# Side-chain swaps in a minibinder against bacterial glutathione peroxidase

The target was a bacterial glutathione peroxidase.

Target sequence: MTIAEIDLLLIDGTQGALALTDSKVTLVVNVASQCGLTPQYEGLVRLHDTYLEKGLVVLGVPCNQFMAQEPGSHEEIATFCSNNYGVDFPMTEKIEVNGEGRHALYEALTPVADSEGHSGDIRWNFEKFLIGRDGAVIGRFSPTVEPGDEAIISAIEAALIA

Starting binder sequence: QYSIEEILERLREFAEKYPGDPLAQFLAMEFELLIKRYEENGDISFFYFFLANLLEKRDREEDPEALDELLRIVERFFDQYIRNQ

Here is the predicted structure of the unmutated complex.
């Protein structure tokens, strides 16, 4: 089973959030509306806009597991993102990224280590994974690595060329 | 009566006291970030979310000692720089 074949709803309840990633370079980010890192949405929108025509998908994954910083309904989350940050990339339904209820997407992602050697559980809101066009998980970036960081930009550009 | 640098130092000391606790580490990092934005441009957008979420987590915690210690630092900053505006 590839990542694109894993079942996950879009935030509006339609199927196939991960089917959107098929043959794309995908940046998957677990997100929250009430986090000190929430302004990273600005950089995520810029990545989406800059690289969309080249085959990048940014995929936002709402999760309430870190200090309950995403308590809202799907409708409230979607409205917040659109109104405050102009988010125009796909958002999924709210899921768990750690623990016994961890979604299959994060079962697939979390074995990969970042450049500092961290693998396993998601650390906080705004942890990032890069998935290549072939569905391979090719990068992991800690919550504090900004979307505009050279490490992320270089990884995206390399993946898009591959 | 604490300067922002003194509050930041207390926050670093808090983080050092709980080095194996990811919750303590990321909460300290978040609050430090909020303080730095406040210094740079007066941005207070997320301070009340942070406080509300910290209070809610503290109320649910079986052993809230670390969160109570962090809350004392946070409340001092609020009293001195946010609420007394």
């Amino acid at each position: 089973m590839t990542i694109a074949e894993i079942d996950l709803l879009l935030i509006d309840g339609t199927q196939g959030a991960l089917a959107l990633t098929d043959s794309k370079v995908t940046l998957v980010v677990n997100v929250a509306s009430q986090c000190g890192l929430t302004p990273q949405y600005e950089g995520l929108v810029r990545l989406h806009d800059t690289y969309l025509e080249k085959g990048l998908v940014v995929l936002g994954v709402p999760c309430n597991q870190f200090m309950a910083q995403e308590p809202g309904s799907h409708e409230e989350i979607a409205t917040f993102c659109s109104n405050n940050y102009g988010v125009d990339f796909p958002m999924t339904e709210k899921i768990e990224v750690n623990g016994e209820g961890r979604h299959a997407l994060y079962e697939a992602l979390t074995p990969v280590a970042d450049s500092e050697g961290h693998s396993g559980d998601i650390r906080w809101n705004f942890e990032k994974f890069l998935i290549g066009r072939d569905g391979a998980v090719i990068g992991r970036f800690s919550p504090t690595v900004e979307p505009g960081d050279e490490a992320i930009i270089s990884a995206i550009e390399a993946a898009l060329i591959a | 009566q604490y300067s922002i640098e003194e509050i930041l130092e207390r926050l670093r000391e808090f983080a050092e006291k709980y080095p194996g606790d990811p919750l303590a580490q990321f909460l300290a990092m978040e609050f430090e970030l909020l303080i730095k934005r406040y210094e740079e441009n007066g941005d207070i957008s997320f301070f009340y979310f942070f406080l509300a979420n910290l209070l809610e987590k503290r109320d649910r915690e079986e052993d809230p000692e670390a969160l109570d210690e962090l809350l004392r630092i946070v409340e001092r900053f609020f009293d001195q720089y946010i609420r007394n505006q």

All structures, and all gains, losses and neutral effects, were computed rather than measured.

## Glu30Asp

Against the parent sequence, the predicted outcome for Glu30Asp was a loss. In the binder's second helix, Glu30 had hydrogen-bonded to the target's Gly36 backbone, Gln69 and Trp124. The shorter aspartate lost the Trp124 bond, and the binder's Leu23 and Met29 lost contact with target Trp124 and Thr144, respectively. Reduced reach may have unsettled the packing in this background.

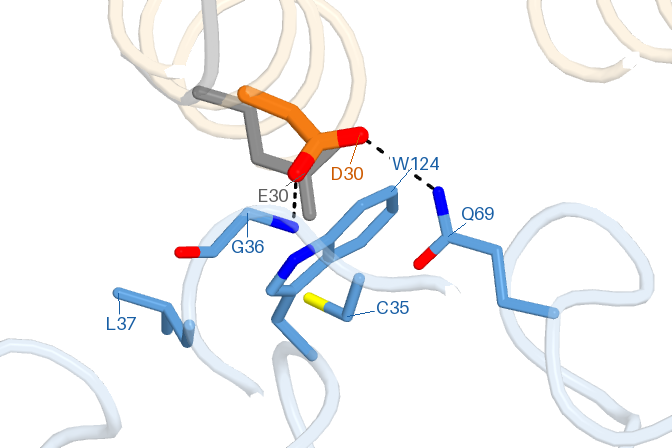
Glu30Asp is shown near target Gly36, Gln69 and Trp124, with the old side chain gray, the new one orange and target residues blue. Each close-up shows one of several predicted models, with close polar atoms joined by dashes; a bond that most other predictions lack is treated as absent in the text.

## Phe26Tyr + Met29Leu + Leu33Ile

For this second-helix mutant, predicted binding deteriorated. Tyr26 preserved the ring's contacts with target Arg123, Trp124 and Pro143, and Ile33 settled against target Gly36. Met29 had rested on target Leu37 and Thr144, whereas the shorter, branched leucine only grazed Thr144. That lost packing was a plausible cause, although no swap was isolated.

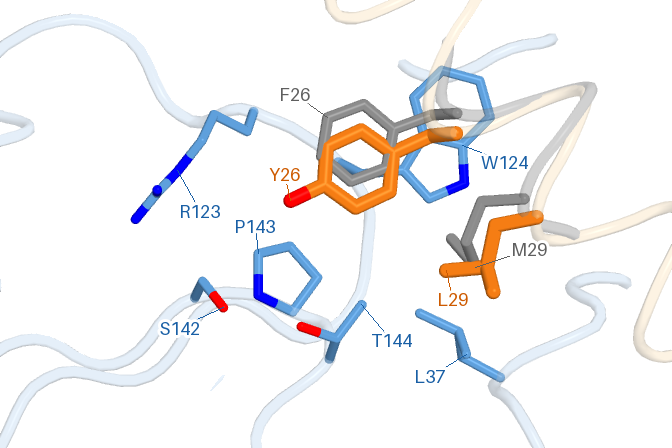
Phe26Tyr and Met29Leu are shown with target Leu37, Arg123, Trp124, Pro143 and Thr144.

## Arg37Leu + Phe49Leu + Lys57Met

This mutant came out far behind the parent sequence in the predictions, with no reliable binding mode. Arg37 had hydrogen-bonded to the target's Gly36 backbone, which a leucine side chain cannot do. In the binder's third helix, Phe49 had lain against target Gln34 and Lys57 against target Met67, so the blame could not be assigned.

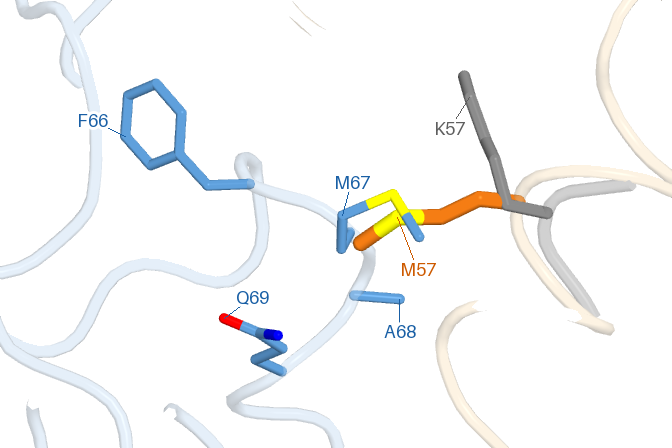
Lys57Met is shown near target Met67 and Ala68, with the mutant laid onto the parent's pose.

## Leu23Phe

When Leu23Phe was examined, predicted binding was essentially unaffected. Like leucine, the ring lay against target Met67 and Trp124, and the binder's Leu54 also came to touch Met67. This greasy patch apparently accepted either side chain. The swap was not kept.

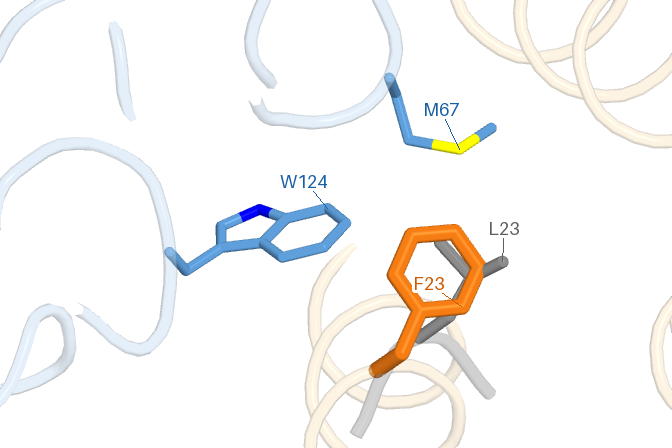
Leu23Phe is shown beside target Met67 and Trp124.

## Glu30Leu + Asn53Gln + Lys57Val

This mutant was predicted to bind far less strongly than the parent sequence and could not be placed with confidence. Leucine could not replace the hydrogen bonds of Glu30, a likely cost. The other swaps also altered contacting residues, lengthening Asn53, which had bonded to target Gln34, and shortening Lys57 beside target Met67.

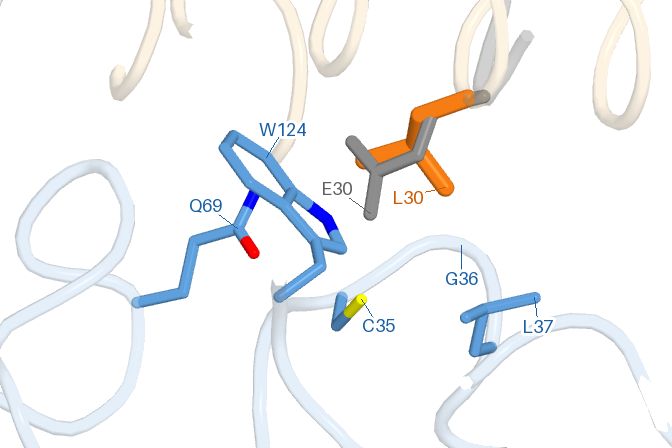
Glu30Leu is shown near target Gly36, Gln69 and Trp124, with the mutant laid onto the parent's pose.

## Leu27Val

The computed outcome for Leu27Val was a wash, and the parent sequence stayed. The smaller valine retained target Trp124 but no longer reached target Met67. The binder's Leu54 picked up Met67, perhaps compensating.

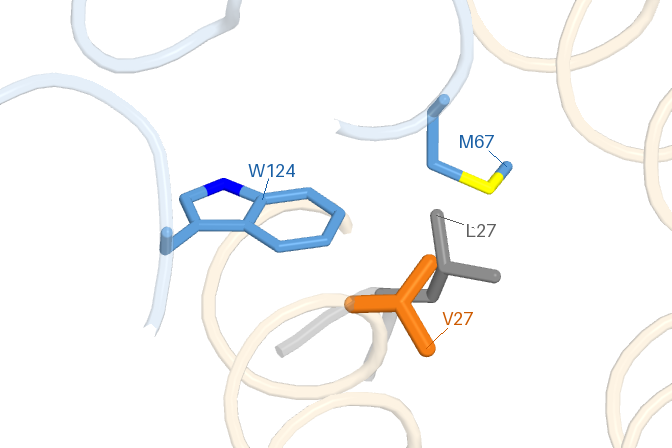
Leu27Val is shown beside target Met67 and Trp124.

## Phe26Tyr + Leu27Val + Leu55Arg

For this mutant, predicted binding improved, and it became the parent sequence. Tyr26 and Val27 kept their predecessors' partners, while position 55, in the third helix, made no persistent target contact before or after. The binder's Pro22 and Leu54 gained packing on target Arg123 and Met67, respectively, though Arg37 left target Pro39. The added packing may have helped, but no single swap could be credited.

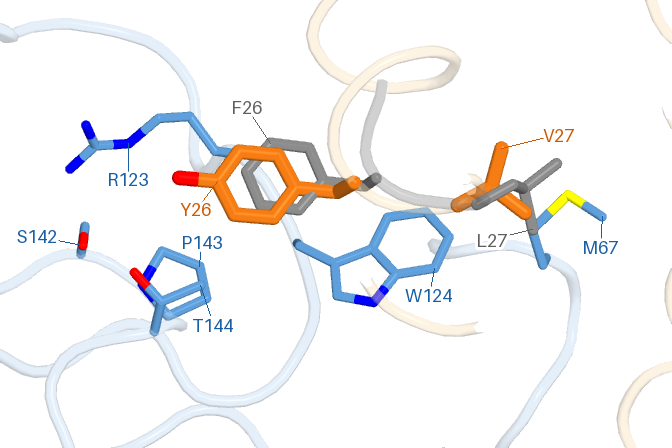
Phe26Tyr and Leu27Val are shown with target Met67, Arg123, Trp124 and Pro143.

## Glu56Arg

In the predictions, Glu56Arg came out ahead of the parent sequence and was carried forward. The third-helix glutamate had made no lasting contact, and arginine merely brushed target Ala68. The charge reversal may have mattered, but the contacts did not explain the gain.

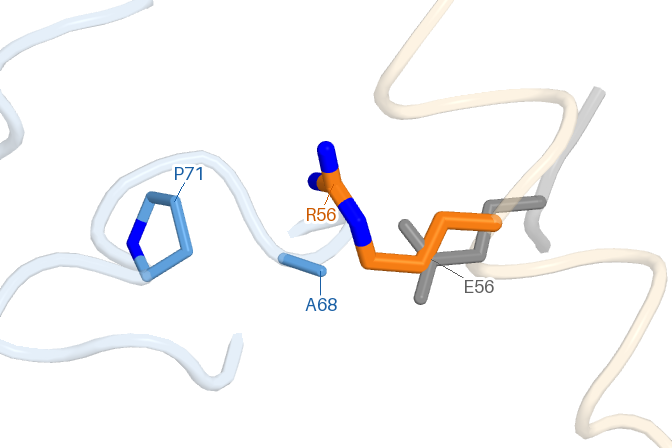
Glu56Arg is shown near target Ala68 and Pro71.

## Leu23Phe + Glu30Asp + Tyr48Arg

When these swaps were examined together, predicted binding was enhanced, and all three were retained. Phe23 reached target Met67 as well as Trp124, whereas Leu23 in this parent touched only Trp124. Asp30 kept the hydrogen bonds to the target's Gly36 backbone, Gln69 and Trp124, and position 48 stayed out of the interface.

The binder's Leu33 gained packing on target Gly36 and Leu37, and Phe50 on target Met67, while Arg37 lost its bond to target Gly36 and Phe46 lost some packing. Because Glu30Asp alone had been unfavorable, its effect seemed to depend on the surrounding residues.

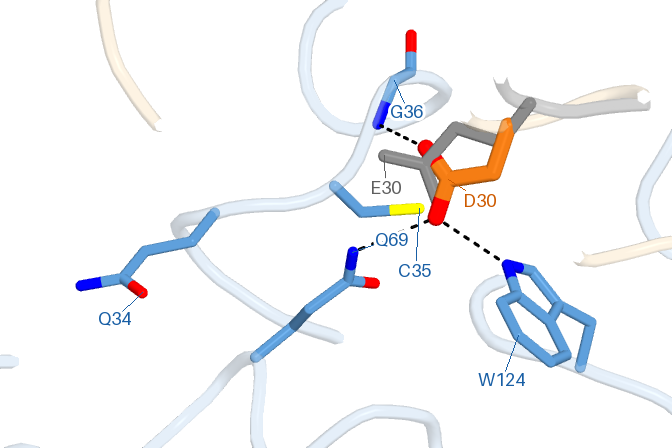
Glu30Asp is shown with target Cys35, Gly36, Gln69 and Trp124.

## Met29Leu + Leu33Tyr + Arg37Gln

This mutant was expected to bind far more weakly than the parent sequence, and no dependable pose emerged. All three positions had faced the target's stretch from Cys35 to Pro39, with Arg37 now bonded to the backbone of target Cys35. Tyrosine may have crowded target Gly36 and Leu37, while leucine and glutamine may have lacked the reach of the residues they replaced.

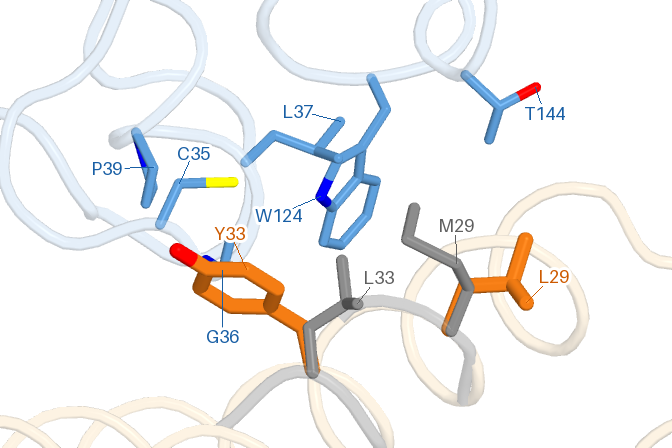
Leu33Tyr and Met29Leu are shown near target Gly36, Leu37 and Thr144, with the mutant laid onto the parent's pose.

## Tyr26Phe + Asp30Ser + Leu33Tyr

Relative to the parent sequence, the computed outcome was a large loss, with no credible complex. Phenylalanine at 26 had previously made the same contacts as tyrosine. The likelier causes were serine, uncharged and perhaps too short for the hydrogen bonds of Asp30, and the bulky Tyr33.

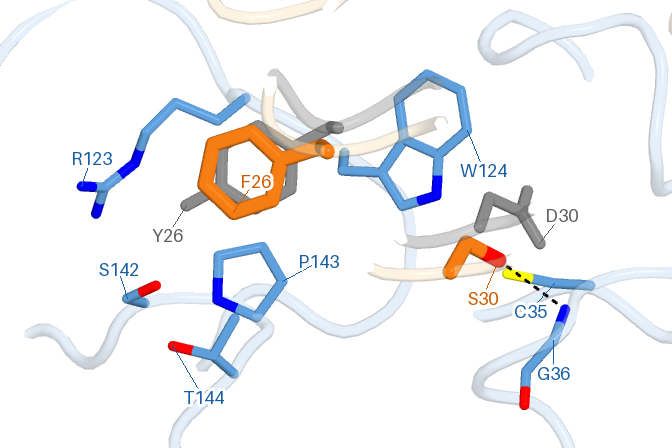
Tyr26Phe and Asp30Ser are shown with target Gly36, Arg123, Trp124 and Pro143.

## Pro22Ala + Val27Gln + Phe49Leu

For this mutant, predicted binding deteriorated sharply and the pose became uncertain. Pro22 had only skimmed target Arg123, and Phe49 had rested on target Gln34. Glutamine at 27 put a polar amide where valine had met target Met67 and Trp124, a plausible but unproven mismatch.

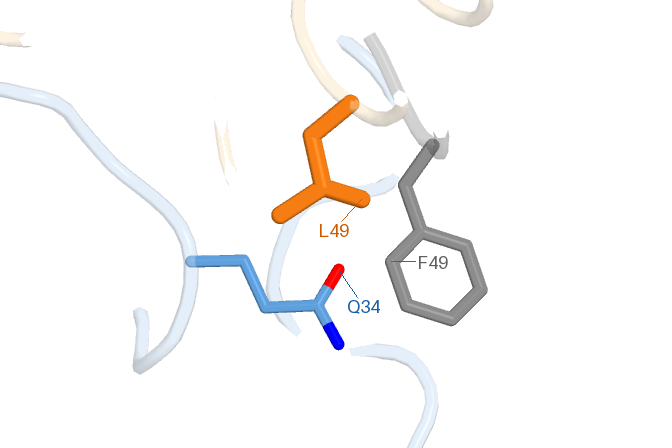
Phe49Leu is shown beside target Gln34, with the mutant laid onto the parent's pose.

## Leu34Phe

Leu34Phe fell far behind the parent sequence in the predictions and yielded no trustworthy pose. The second-helix leucine had made only glancing contact with target Gly36. The larger ring may not have fitted in this background, but so slight a contact did not explain the size of the loss.

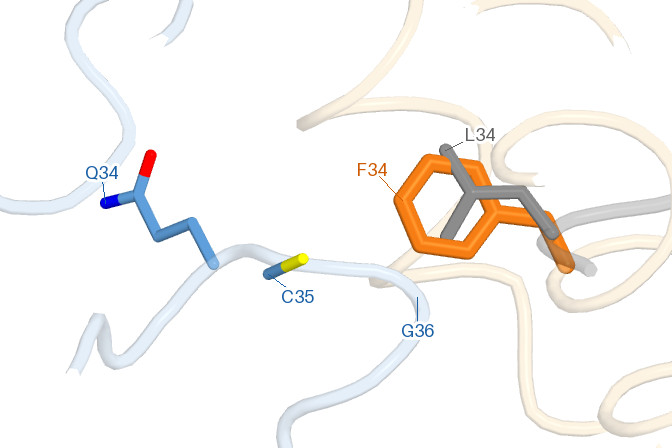
Leu34Phe is shown near target Gln34, Cys35 and Gly36.

## Val27Ile + Asp30Asn + Arg37Lys

When these conservative swaps were examined, predicted binding was greatly diminished, and the binder's placement was unresolved. Isoleucine added little bulk at a site that had accepted leucine. Suspicion therefore fell on asparagine, which removed the charge facing target Gln69 and Trp124, and lysine, which lacked arginine's broad hydrogen-bonding group for the target backbone.

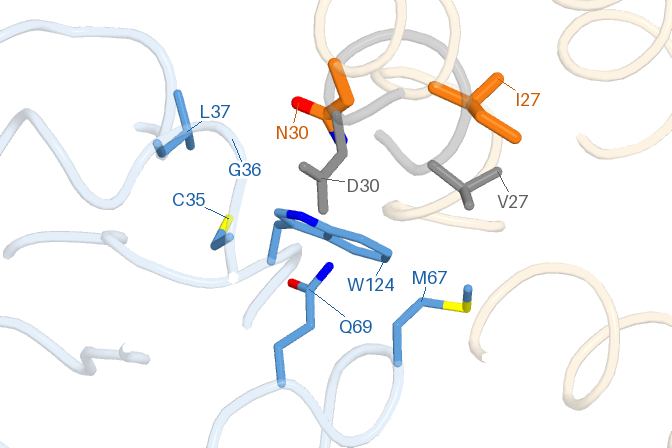
Asp30Asn and Val27Ile are shown near target Gly36, Met67, Gln69 and Trp124, with the mutant laid onto the parent's pose.

## Phe46Leu + Phe49Asn + Asn53Lys

This third-helix mutant was modelled as binding far less strongly than the parent sequence, without a convincing pose. It removed both rings that had lain against target Gln34. It also replaced Asn53, which in this parent touched target Met67 and bonded to its backbone, with a long, charged side chain. Either change could have contributed.

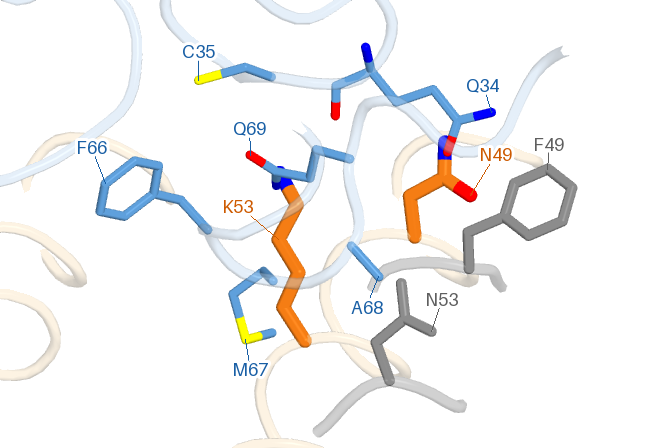
Asn53Lys and Phe49Asn are shown near target Gln34 and Met67, with the mutant laid onto the parent's pose.

## Pro22Thr + Leu34Phe + Lys57Glu

The predicted outcome for this mutant was a gain, and it became the parent sequence. Thr22 sat more firmly on target Arg123, Phe34 lay against target Cys35 and Gly36, and Glu57 grazed target Gln65 and Met67, where lysine had lacked steady contact. Arg37 regained its bond to the target's Gly36 backbone, although Met29 lost target Thr144 and Asp30 lost its bond to target Trp124. Since Leu34Phe alone had fared badly, one or both companion swaps presumably helped accommodate the ring.

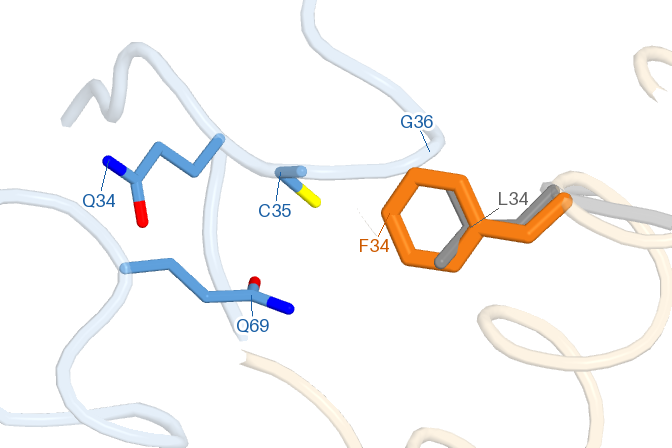
Leu34Phe is shown with target Gln34, Cys35, Gly36 and Gln69.

## Phe49Asn

For the Phe49Asn mutant, predicted binding persisted about unchanged, and the swap was not kept. Both side chains only brushed target Gln34, suggesting that the ring contributed little in this background.

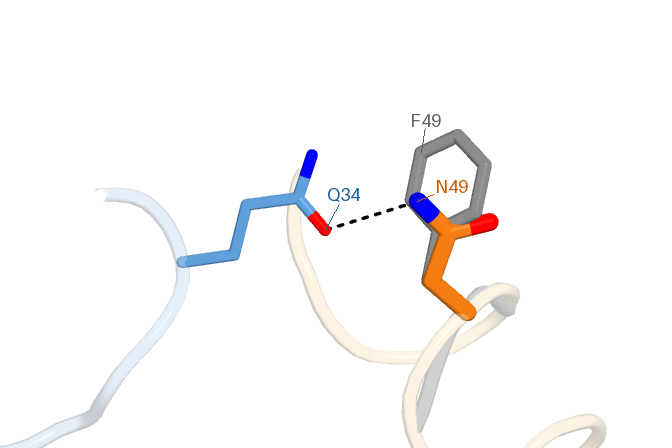
Phe49Asn is shown beside target Gln34.

## Final design and the target's preferences

The best design carried Pro22Thr + Leu23Phe + Phe26Tyr + Leu27Val + Glu30Asp + Leu34Phe + Tyr48Arg + Leu55Arg + Glu56Arg + Lys57Glu. It was predicted to bind far better than the starting design, with a confidently modelled interface.

Final binder sequence: QYSIEEILERLREFAEKYPGDTFAQYVAMDFELFIKRYEENGDISFFRFFLANLRRERDREEDPEALDELLRIVERFFDQYIRNQ

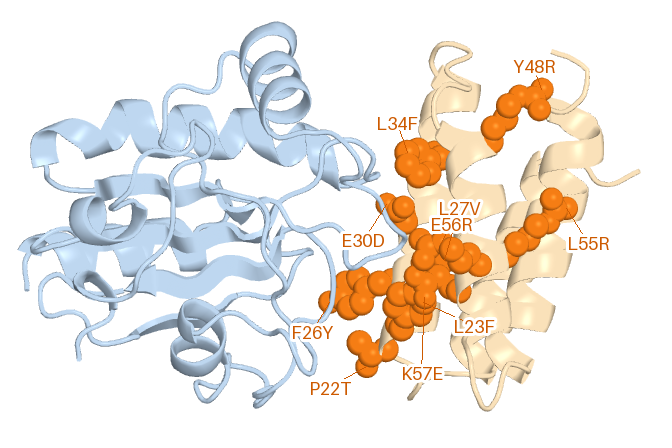
The final complex is shown with the target pale blue, the binder pale orange and side chains that differ from the start as orange spheres.

The predictions favored hydrophobic cover for the target's Met67 and Trp124, supplied by phenylalanine or leucine at binder position 23 and valine or leucine at 27, with Phe50 and Leu54 adding to the cover of Met67. An aromatic ring at 26 suited target Arg123, Trp124 and Pro143, with Thr22 alongside on Arg123. The binder's Met29 and Leu33 covered target Leu37, and Phe46 covered target Gln34.

The favored polar anchors were a carboxylate at binder position 30, facing target Gly36 and Gln69, Arg37 at the target's Gly36 backbone, and Asn53 at the target's Met67 backbone. Asp30 and Phe34 appeared in improved designs only alongside other swaps, while position 49 tolerated a small polar residue in the final background.

The predictions argued against removing the charge at 30, replacing Arg37 or Asn53, or placing leucine at 29, tyrosine at 33 or glutamine at 27. Each of these warnings came from combined swaps, so none was established for a single residue.